# Interface substitutions in a minibinder against the toxin CcdB

Target, CcdB from Xenorhabdus: MQFIVYQYKRKESKYSLLIDVQSDIIETPGRRMVIPLIEAYHFSNKVNRHLFPIVQIEHKDYQLLTTELSSIPENVIGEKIADATQWSTSIKDALNLLFWGI

Starting minibinder, 83 residues: MDILTFIALLFFILDNFFEEFFDKMTDKQRKEHEEIYKEVEKLMKEYEKAEEAGELNEKKDKKFRKKFKKLKKRFKAFIKKVQ

In silico complex, binder last:
């Protein structure tokens, strides 16, 4: 579901959380468009906060790794952790920056 | 960026622009947005069919990428007209 944060099932990955950003009207059977989240202390303070905004999930700050946007199989998406809809504007702005910068 | 990811992002940006600027578009502009959207849908379906049939080689993949990039350019020009 769009703007819902999920657990990533691949335990060997450095990314433990994913945010679903796929529009509800787009059908891609078996796949979802997602962005990984990492705890913000792992990321340099020198990054562009408009392209890599901070979202707060369960009282922890996470960096949205917008350039790692990917279409992934649904079967690697785990349990719902949180609803990040309150950050939808910041996420949409980041995705616009990504889209027009490429 | 993977071509399926690019297509999904293009749809996302198309939808958001339409929602934000719908009231500022003429009827002709709303129709042009619909045409761009339908062309992206058509190309996505063609790409998916080619993928399922095992017909995507490097040459065909490049042709699809060029077509999606042309639609991105058309959409950029459209945005400038509305704004």
């Amino acid at each position: 579901m769009q703007f819902i944060v999920y657990q990533y099932k691949r335990k060997e990955s450095k990314y433990s959380l994913l945010i679903d950003v796929q529009s509800d009207i787009i059908e891609t059977p078996g796949r979802r468009m997602v962005i990984p989240l990492i705890e913000a202390y792992h990321f340099s303070n020198k990054v562009n906060r408009h392209l890599f905004p901070i979202v707060q999930i369960e009282h922890k700050d996470y960096q949205l790794l917008t350039t790692e946007l990917s279409s992934i199989p649904e079967n690697v998406i785990g349990e719902k952790i949180a609803d990040a809809t309150q950050w939808s504007t910041s996420i949409k702005d980041a995705l616009n920056l990504l889209f027009w910068g490429i | 960026m993977d071509i399926l990811t690019f297509i999904a992002l293009l749809f996302f940006i198309l939808d958001n622009f339409f929602e934000e600027f719908f009231d500022k578009m003429t009827d002709k502009q709303r129709k042009e947005h619909e045409e761009i959207y339908k062309e992206v849908e058509k190309l996505m379906k063609e790409y998916e069919k080619a993928e399922e049939a095992g017909e995507l080689n490097e040459k065909k993949d490049k042709k699809f990428r060029k077509k999606f990039k042309k639609l991105k350019k058309r959409f950029k020009a459209f945005i400038k007209k509305v704004q």

The site comprised a target helix bearing Lys92, Leu95, Asn96, Leu98, Phe99 and Trp100, strand residues including Met33, Ser70 and Ser71, and loops carrying Ser23, Ile25, Ile26, Thr28 and Leu69. Binder helix 1 lay across this largely hydrophobic surface, while helix 3 met target Phe99 and Trp100. All structures and binding outcomes here were predicted rather than measured.

Each variant was compared with the parent sequence, the best design up to that point. All substitutions were in the binder.

## 1. Phe6→Asn + Ala8→Tyr + Tyr37→Glu

On helix 1, Phe6 contacted target Phe99 and Ile102, and Ala8 contacted Met33; Tyr37, on helix 2, grazed target Ile25 and Ile26. Predicted affinity fell sharply. No reliable pose emerged, possibly because asparagine removed hydrophobic surface or tyrosine crowded Met33.

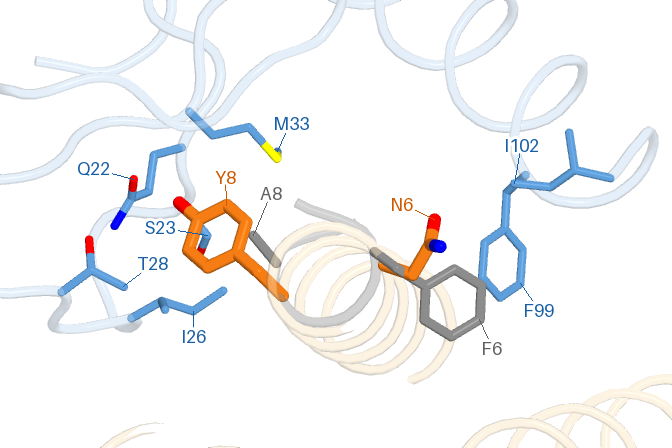
Ala8→Tyr and Phe6→Asn overlaid on the parent pose, with old side chains gray, new ones orange, and target residues including Met33 and Phe99 blue. Throughout, dashed lines are the polar contacts of just the one model drawn; the discussion ignores those that don't recur across predictions.

## 2. Thr5→Val + Phe12→Trp + Lys72→Met

Thr5 (helix 1) and Lys72 (helix 3) hydrogen-bonded to the target backbone at Ser71 and Phe99, respectively, while Phe12 lay against target Met33, Lys92 and Leu95. Computed binding went down steeply. The complex was uncertain, but tryptophan's bulk or the loss of lysine's hydrogen bond may have contributed.

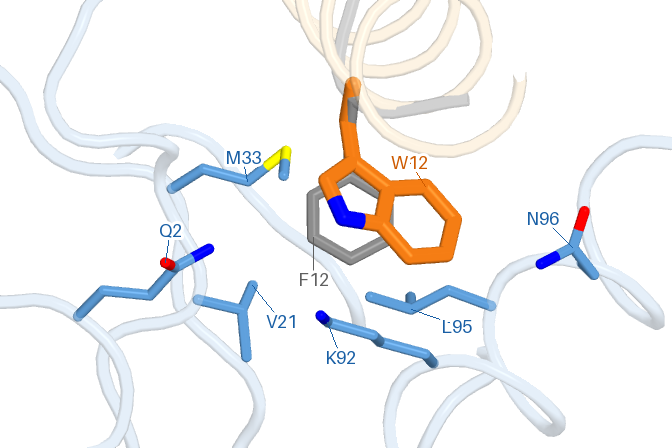
Phe12→Trp overlaid on the parent pose, near target Met33, Lys92 and Leu95.

## 3. Leu9→Phe + Phe11→Tyr + Phe12→Gln

Along helix 1, Leu9 nestled among target Leu69, Leu95, Leu98 and Phe99, Phe11 touched Ile26, and Phe12 reached Met33. The variant was predicted to impair binding severely. It could not be placed reliably; phenylalanine may have overfilled the leucine's pocket, or glutamine suited its nonpolar neighbors poorly.

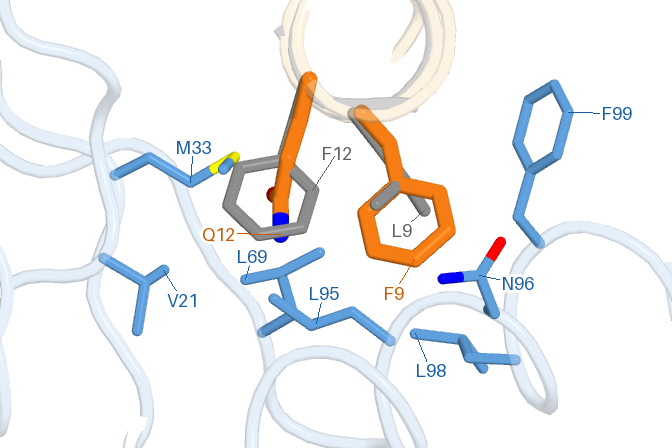
Phe12→Gln and Leu9→Phe overlaid on the parent pose, near target Met33, Leu69 and Leu95.

## 4. Ala8→Thr + Phe11→Tyr + Lys72→Met

Ala8 touched target Met33, Phe11 touched Ile26, and Lys72 lay along Phe99 and Trp100. A large fall in predicted affinity followed, without a dependable pose. Hydroxyls beside nonpolar residues were one possible cost, and methionine's inability to donate a hydrogen bond another.

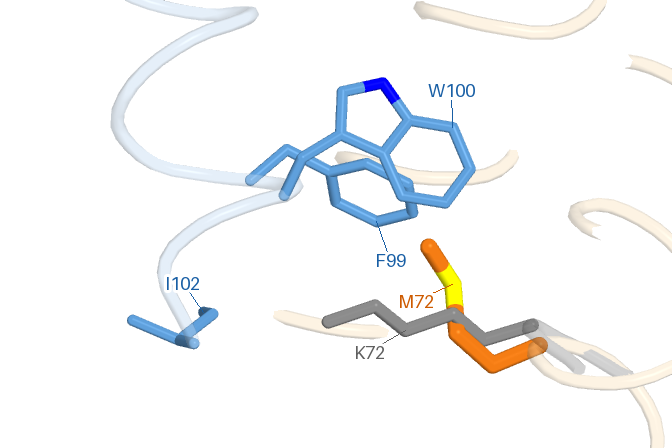
Lys72→Met overlaid on the parent pose, near target Phe99 and Trp100.

## 5. Phe6→Ile + Phe11→Trp + Lys72→Tyr

Phe6 and Lys72 both contacted target Phe99, and Phe11 rested on Ile26. Computed binding went down. The pose was unresolved, although the result suggested that hydrophobic character alone was insufficient at these positions.

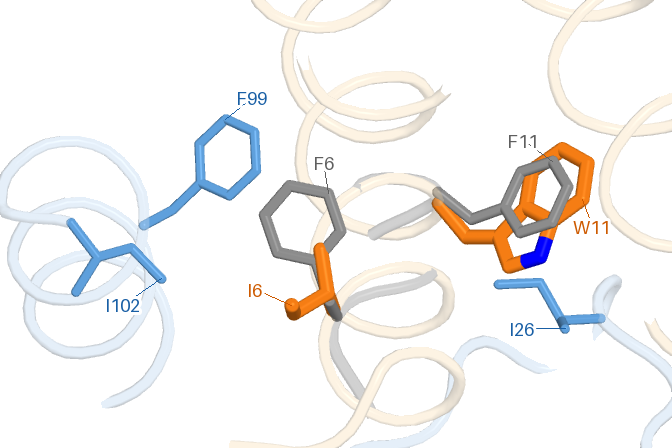
Phe11→Trp and Phe6→Ile overlaid on the parent pose, near target Ile26, Phe99 and Ile102.

## 6. Ile13→Asn + Asp15→Lys + Tyr37→Leu

On helix 1, Ile13 met target Asn96, Phe99 and Trp100, and Asp15 hydrogen-bonded to Ser23; Tyr37 skimmed the same target loop. Predicted affinity dropped far below the parent's. No trustworthy complex resulted, perhaps because asparagine weakened hydrophobic packing or lysine could not accept the hydrogen bond.

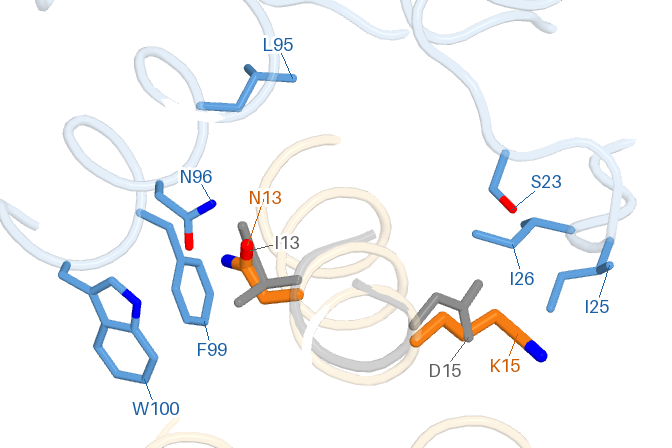
Asp15→Lys and Ile13→Asn overlaid on the parent pose, near target Ser23 and Phe99.

## 7. Phe6→Tyr + Phe11→Met + Ile13→Phe

Phe6 and Ile13 leaned on target Phe99, and Phe11 on Ile26. These substitutions were predicted to impair binding greatly. Placement was uncertain, but a rigid ring at position 13 may have crowded the target helix.

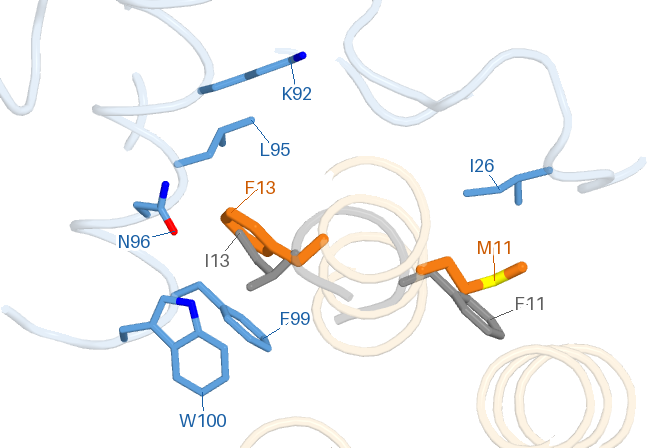
Ile13→Phe and Phe11→Met with target Ile26, Phe99 and Trp100.

## 8. Leu10→Val + Asn16→Trp + Tyr37→Met

Leu10 and Asn16, on helix 1, touched target Phe99 and Lys92, respectively, while Tyr37 was peripheral. Computed binding declined sharply, leaving no credible pose. Tryptophan may have been too large beside Lys92, and valine generally favors helices less than leucine does.

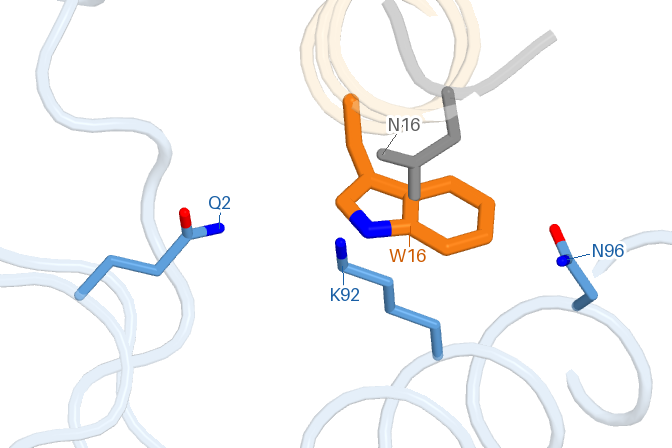
Asn16→Trp with target Gln2, Lys92 and Asn96.

## 9. Ala8→Val + Phe12→Leu + Phe75→Trp

Ala8 and Phe12 shared target Met33, and Phe75, on helix 3, met Trp100. Predicted affinity fell heavily. Without a reliable structure the cause remained open, though crowding at Trp100 was plausible.

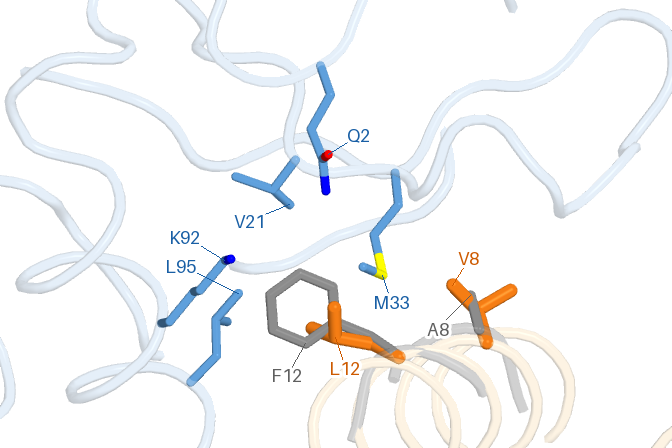
Phe12→Leu and Ala8→Val overlaid on the parent pose, near target Met33 and Leu95.

## 10. Phe6→Thr + Leu9→Met + Phe12→Thr

The original residues together covered target Leu95, Leu98 and Phe99. Their replacement was predicted to impair binding strongly. The binder found no definite position, possibly because two small, polar threonines left helix 1 too little hydrophobic surface.

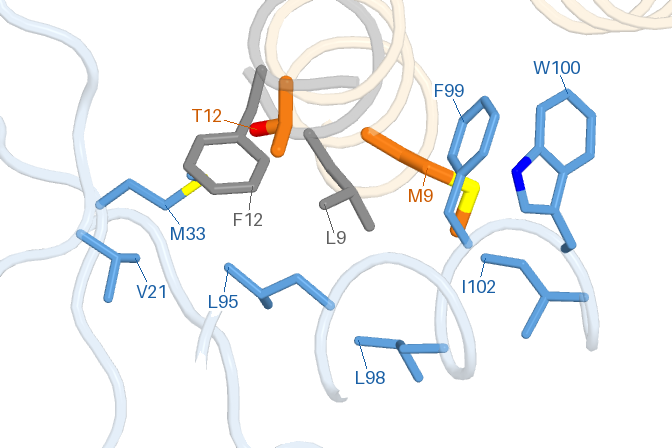
Phe12→Thr and Leu9→Met overlaid on the parent pose, near target Leu95, Leu98 and Phe99.

## 11. Ile13→Asn + Asp15→Val + Lys76→Phe

Ile13 and Lys76 (helix 3) contacted target Trp100, and Asp15 bonded to Ser23. Computed binding went far down, and the pose was unreliable. As in variant 6, position 13 became polar and position 15 lost its carboxylate, suggesting that at least one of these changes was costly.

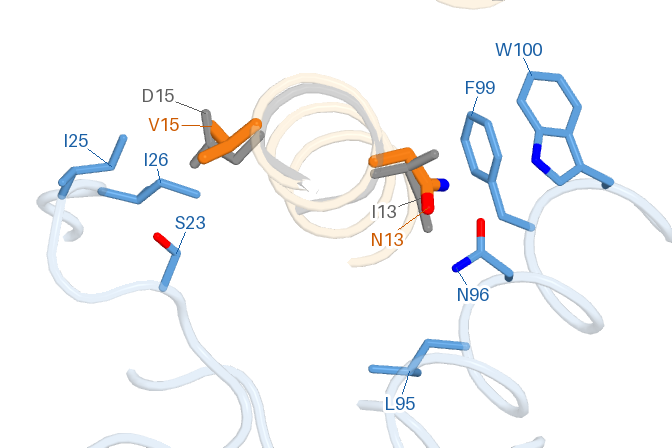
Asp15→Val and Ile13→Asn overlaid on the parent pose, near target Ser23 and Trp100.

## 12. Ala8→Ile + Asp15→Glu + Ile79→Val

In the parent, still the starting design, Ala8 touched target Met33, Asp15 engaged Ser23 and Ile25, and Ile79 (helix 3) met Trp100. Predicted affinity rose, and this variant became the parent sequence.

Ile8 reached target Thr28 as well as Met33. Glu15 and Val79 preserved their predecessors' contacts, although binder Phe6 loosened from Phe99. Isoleucine plausibly filled space that alanine had left empty, but its contribution was not isolated.

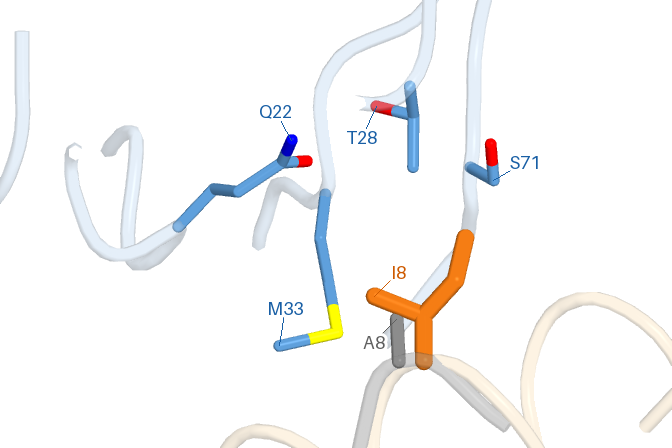
Ala8→Ile with target Thr28 and Met33.

## 13. Leu10→Ala + Glu48→Leu + Leu56→Ile

Leu10 lay against target Phe99, Glu48 (helix 2) brushed Pro29, and Leu56, in a binder loop, had no persistent target contact. Computed binding went up substantially, and all three substitutions were carried forward.

Ala10 still touched Phe99, while neither Leu48 nor Ile56 steadily engaged the target. Elsewhere, binder Thr5 gained contact with Met33 and a further hydrogen bond to Ser71, and Ile8 reached target Gln22. The smaller alanine may have let helix 1 settle differently, though indirect effects of the other substitutions were also possible.

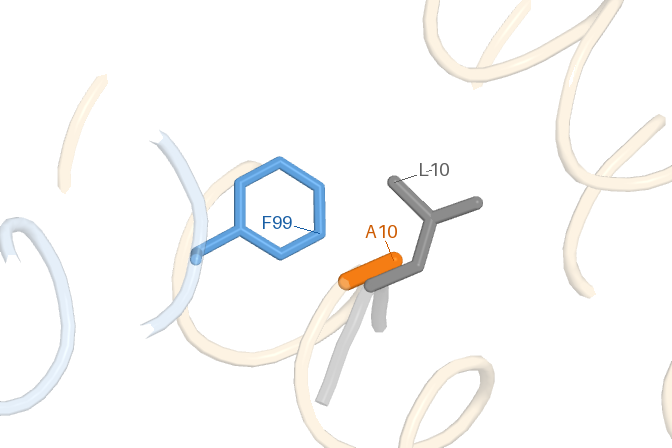
Leu10→Ala with target Phe99.

## 14. Thr5→Val + Phe11→Ala + Phe12→Leu

Thr5 contacted target Met33, Leu69 and Ser70 and hydrogen-bonded to Ser71. Phe11 touched Ile26, and Phe12 now met target Phe3, Lys92 and Leu95. The variant was predicted to improve binding and became the parent sequence.

Val5 kept the packing without the hydrogen bonds, Ala11 retained Ile26, and Leu12 faced target Ser23 and Ile26. Binder Glu19 gained a salt bridge to Lys92, while Ile8 lost Gln22 and Ile13 lost Trp100. Smaller side chains may have fitted the target loop better. Thr5→Val and Phe12→Leu had accompanied losses in variants 2 and 9, so the other substitutions or the parent background probably mattered.

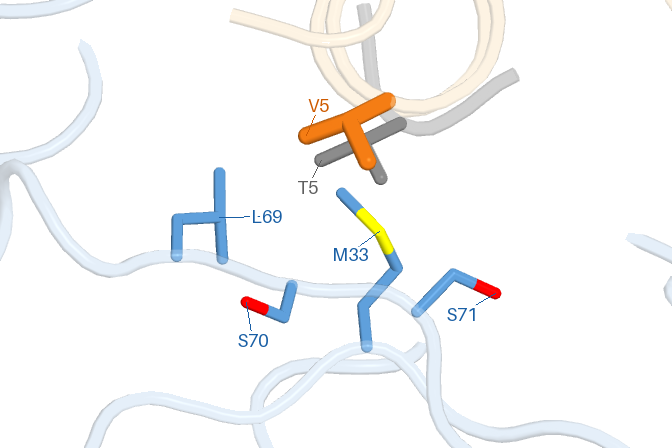
Thr5→Val with target Met33, Leu69, Ser70 and Ser71.

## 15. Phe6→Tyr + Tyr37→Met + Phe75→Val

Phe6 only grazed target Phe99, Tyr37 skimmed Ile25 and Ile26, and Phe75 contacted Phe99 and Trp100. Predicted affinity was essentially unchanged, and the parent was retained.

Tyr6 met Phe99 and hydrogen-bonded to the target backbone at Ile102, whereas Val75 kept only Trp100 and Met37 made no lasting contact. Gains and losses may have cancelled.

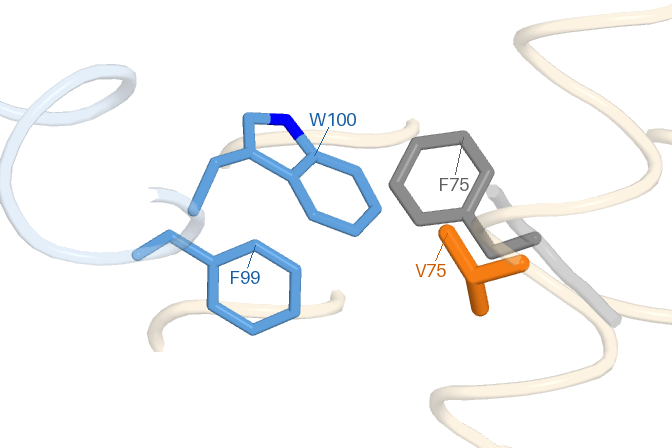
Phe75→Val with target Phe99 and Trp100.

## 16. Leu9→Met + Leu12→Trp + Lys76→Ile

Leu9 occupied the pocket between target Leu69 and the target helix, Leu12 touched Ser23 and Ile26, and Lys76 lay on Trp100. Computed binding went down markedly, so the variant was discarded.

Met9 lost Leu69 and Leu95, Trp12 exchanged Ile26 for Lys92 and Leu95, and Ile76 kept Trp100. The Glu19 salt bridge disappeared, as did contacts from binder Ile13 to Leu95 and Lys72 to Trp100. Methionine may have filled the pocket less well, and tryptophan may have displaced helix 1.

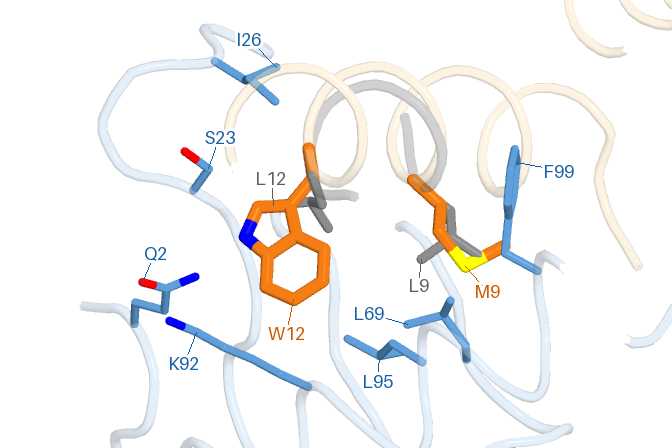
Leu12→Trp and Leu9→Met with target Leu69, Lys92 and Leu95.

## 17. Leu4→Ile + Glu19→Tyr + Glu51→Pro

On helix 1, Leu4 brushed target Arg31 and Glu19 paired with Lys92; Glu51, on helix 2, formed a salt bridge with Arg31. Predicted affinity fell, and the parent was kept.

None of the new residues steadily contacted the target. Losing both salt bridges was a likely cause, and proline may also have distorted helix 2.

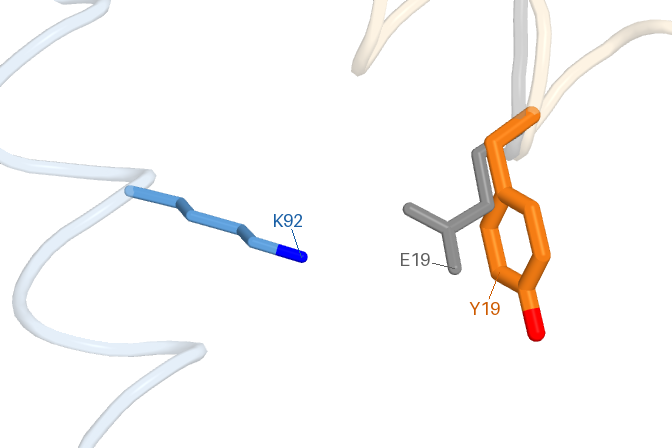
Glu19→Tyr with target Lys92.

## Final design and predicted preferences

Variant 14, carrying the substitutions from variants 12 and 13 as well as its own, was the best design. Its interface was confidently modelled, and its computed binding far exceeded that of the start.

Final sequence: MDILVFIILAALILENFFEEFFDKMTDKQRKEHEEIYKEVEKLMKEYLKAEEAGEINEKKDKKFRKKFKKLKKRFKAFVKKVQ

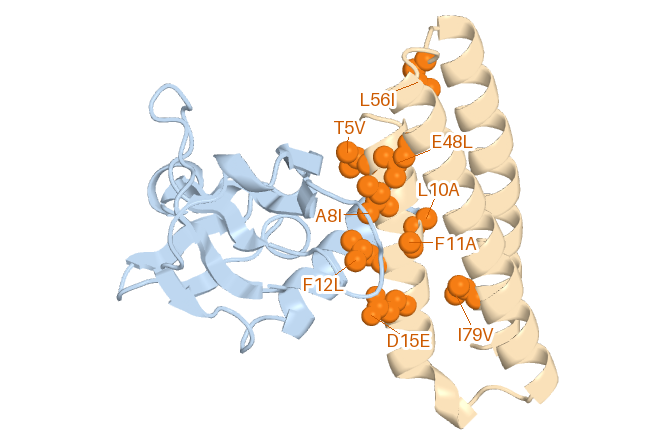
The final complex, with the target pale blue, the binder pale orange and side chains differing from the start as orange spheres.

The predictions favored a compact aliphatic face on binder helix 1: Val5 and Ile8 against target Met33, Leu9 in the hydrophobic pocket, Leu12 beside Ile26, and Ile13 against the target helix, with alanine sufficient at positions 10 and 11. Around this core, they favored glutamates at binder positions 15, 19 and 51, partnering target Ser23, Lys92 and Arg31. Binder Met44 covered target Ile26 and Thr28, while Phe68, Lys72, Phe75 and Lys76 on helix 3 flanked target Phe99 and Trp100, with Lys72 also bonding to the backbone.

The predictions disfavored variants with tryptophan or polar residues at position 12, replacements for Leu9, Ile13 or Lys72, or loss of the interface carboxylates. Because substitutions were always made in groups, each single-position preference remained an inference.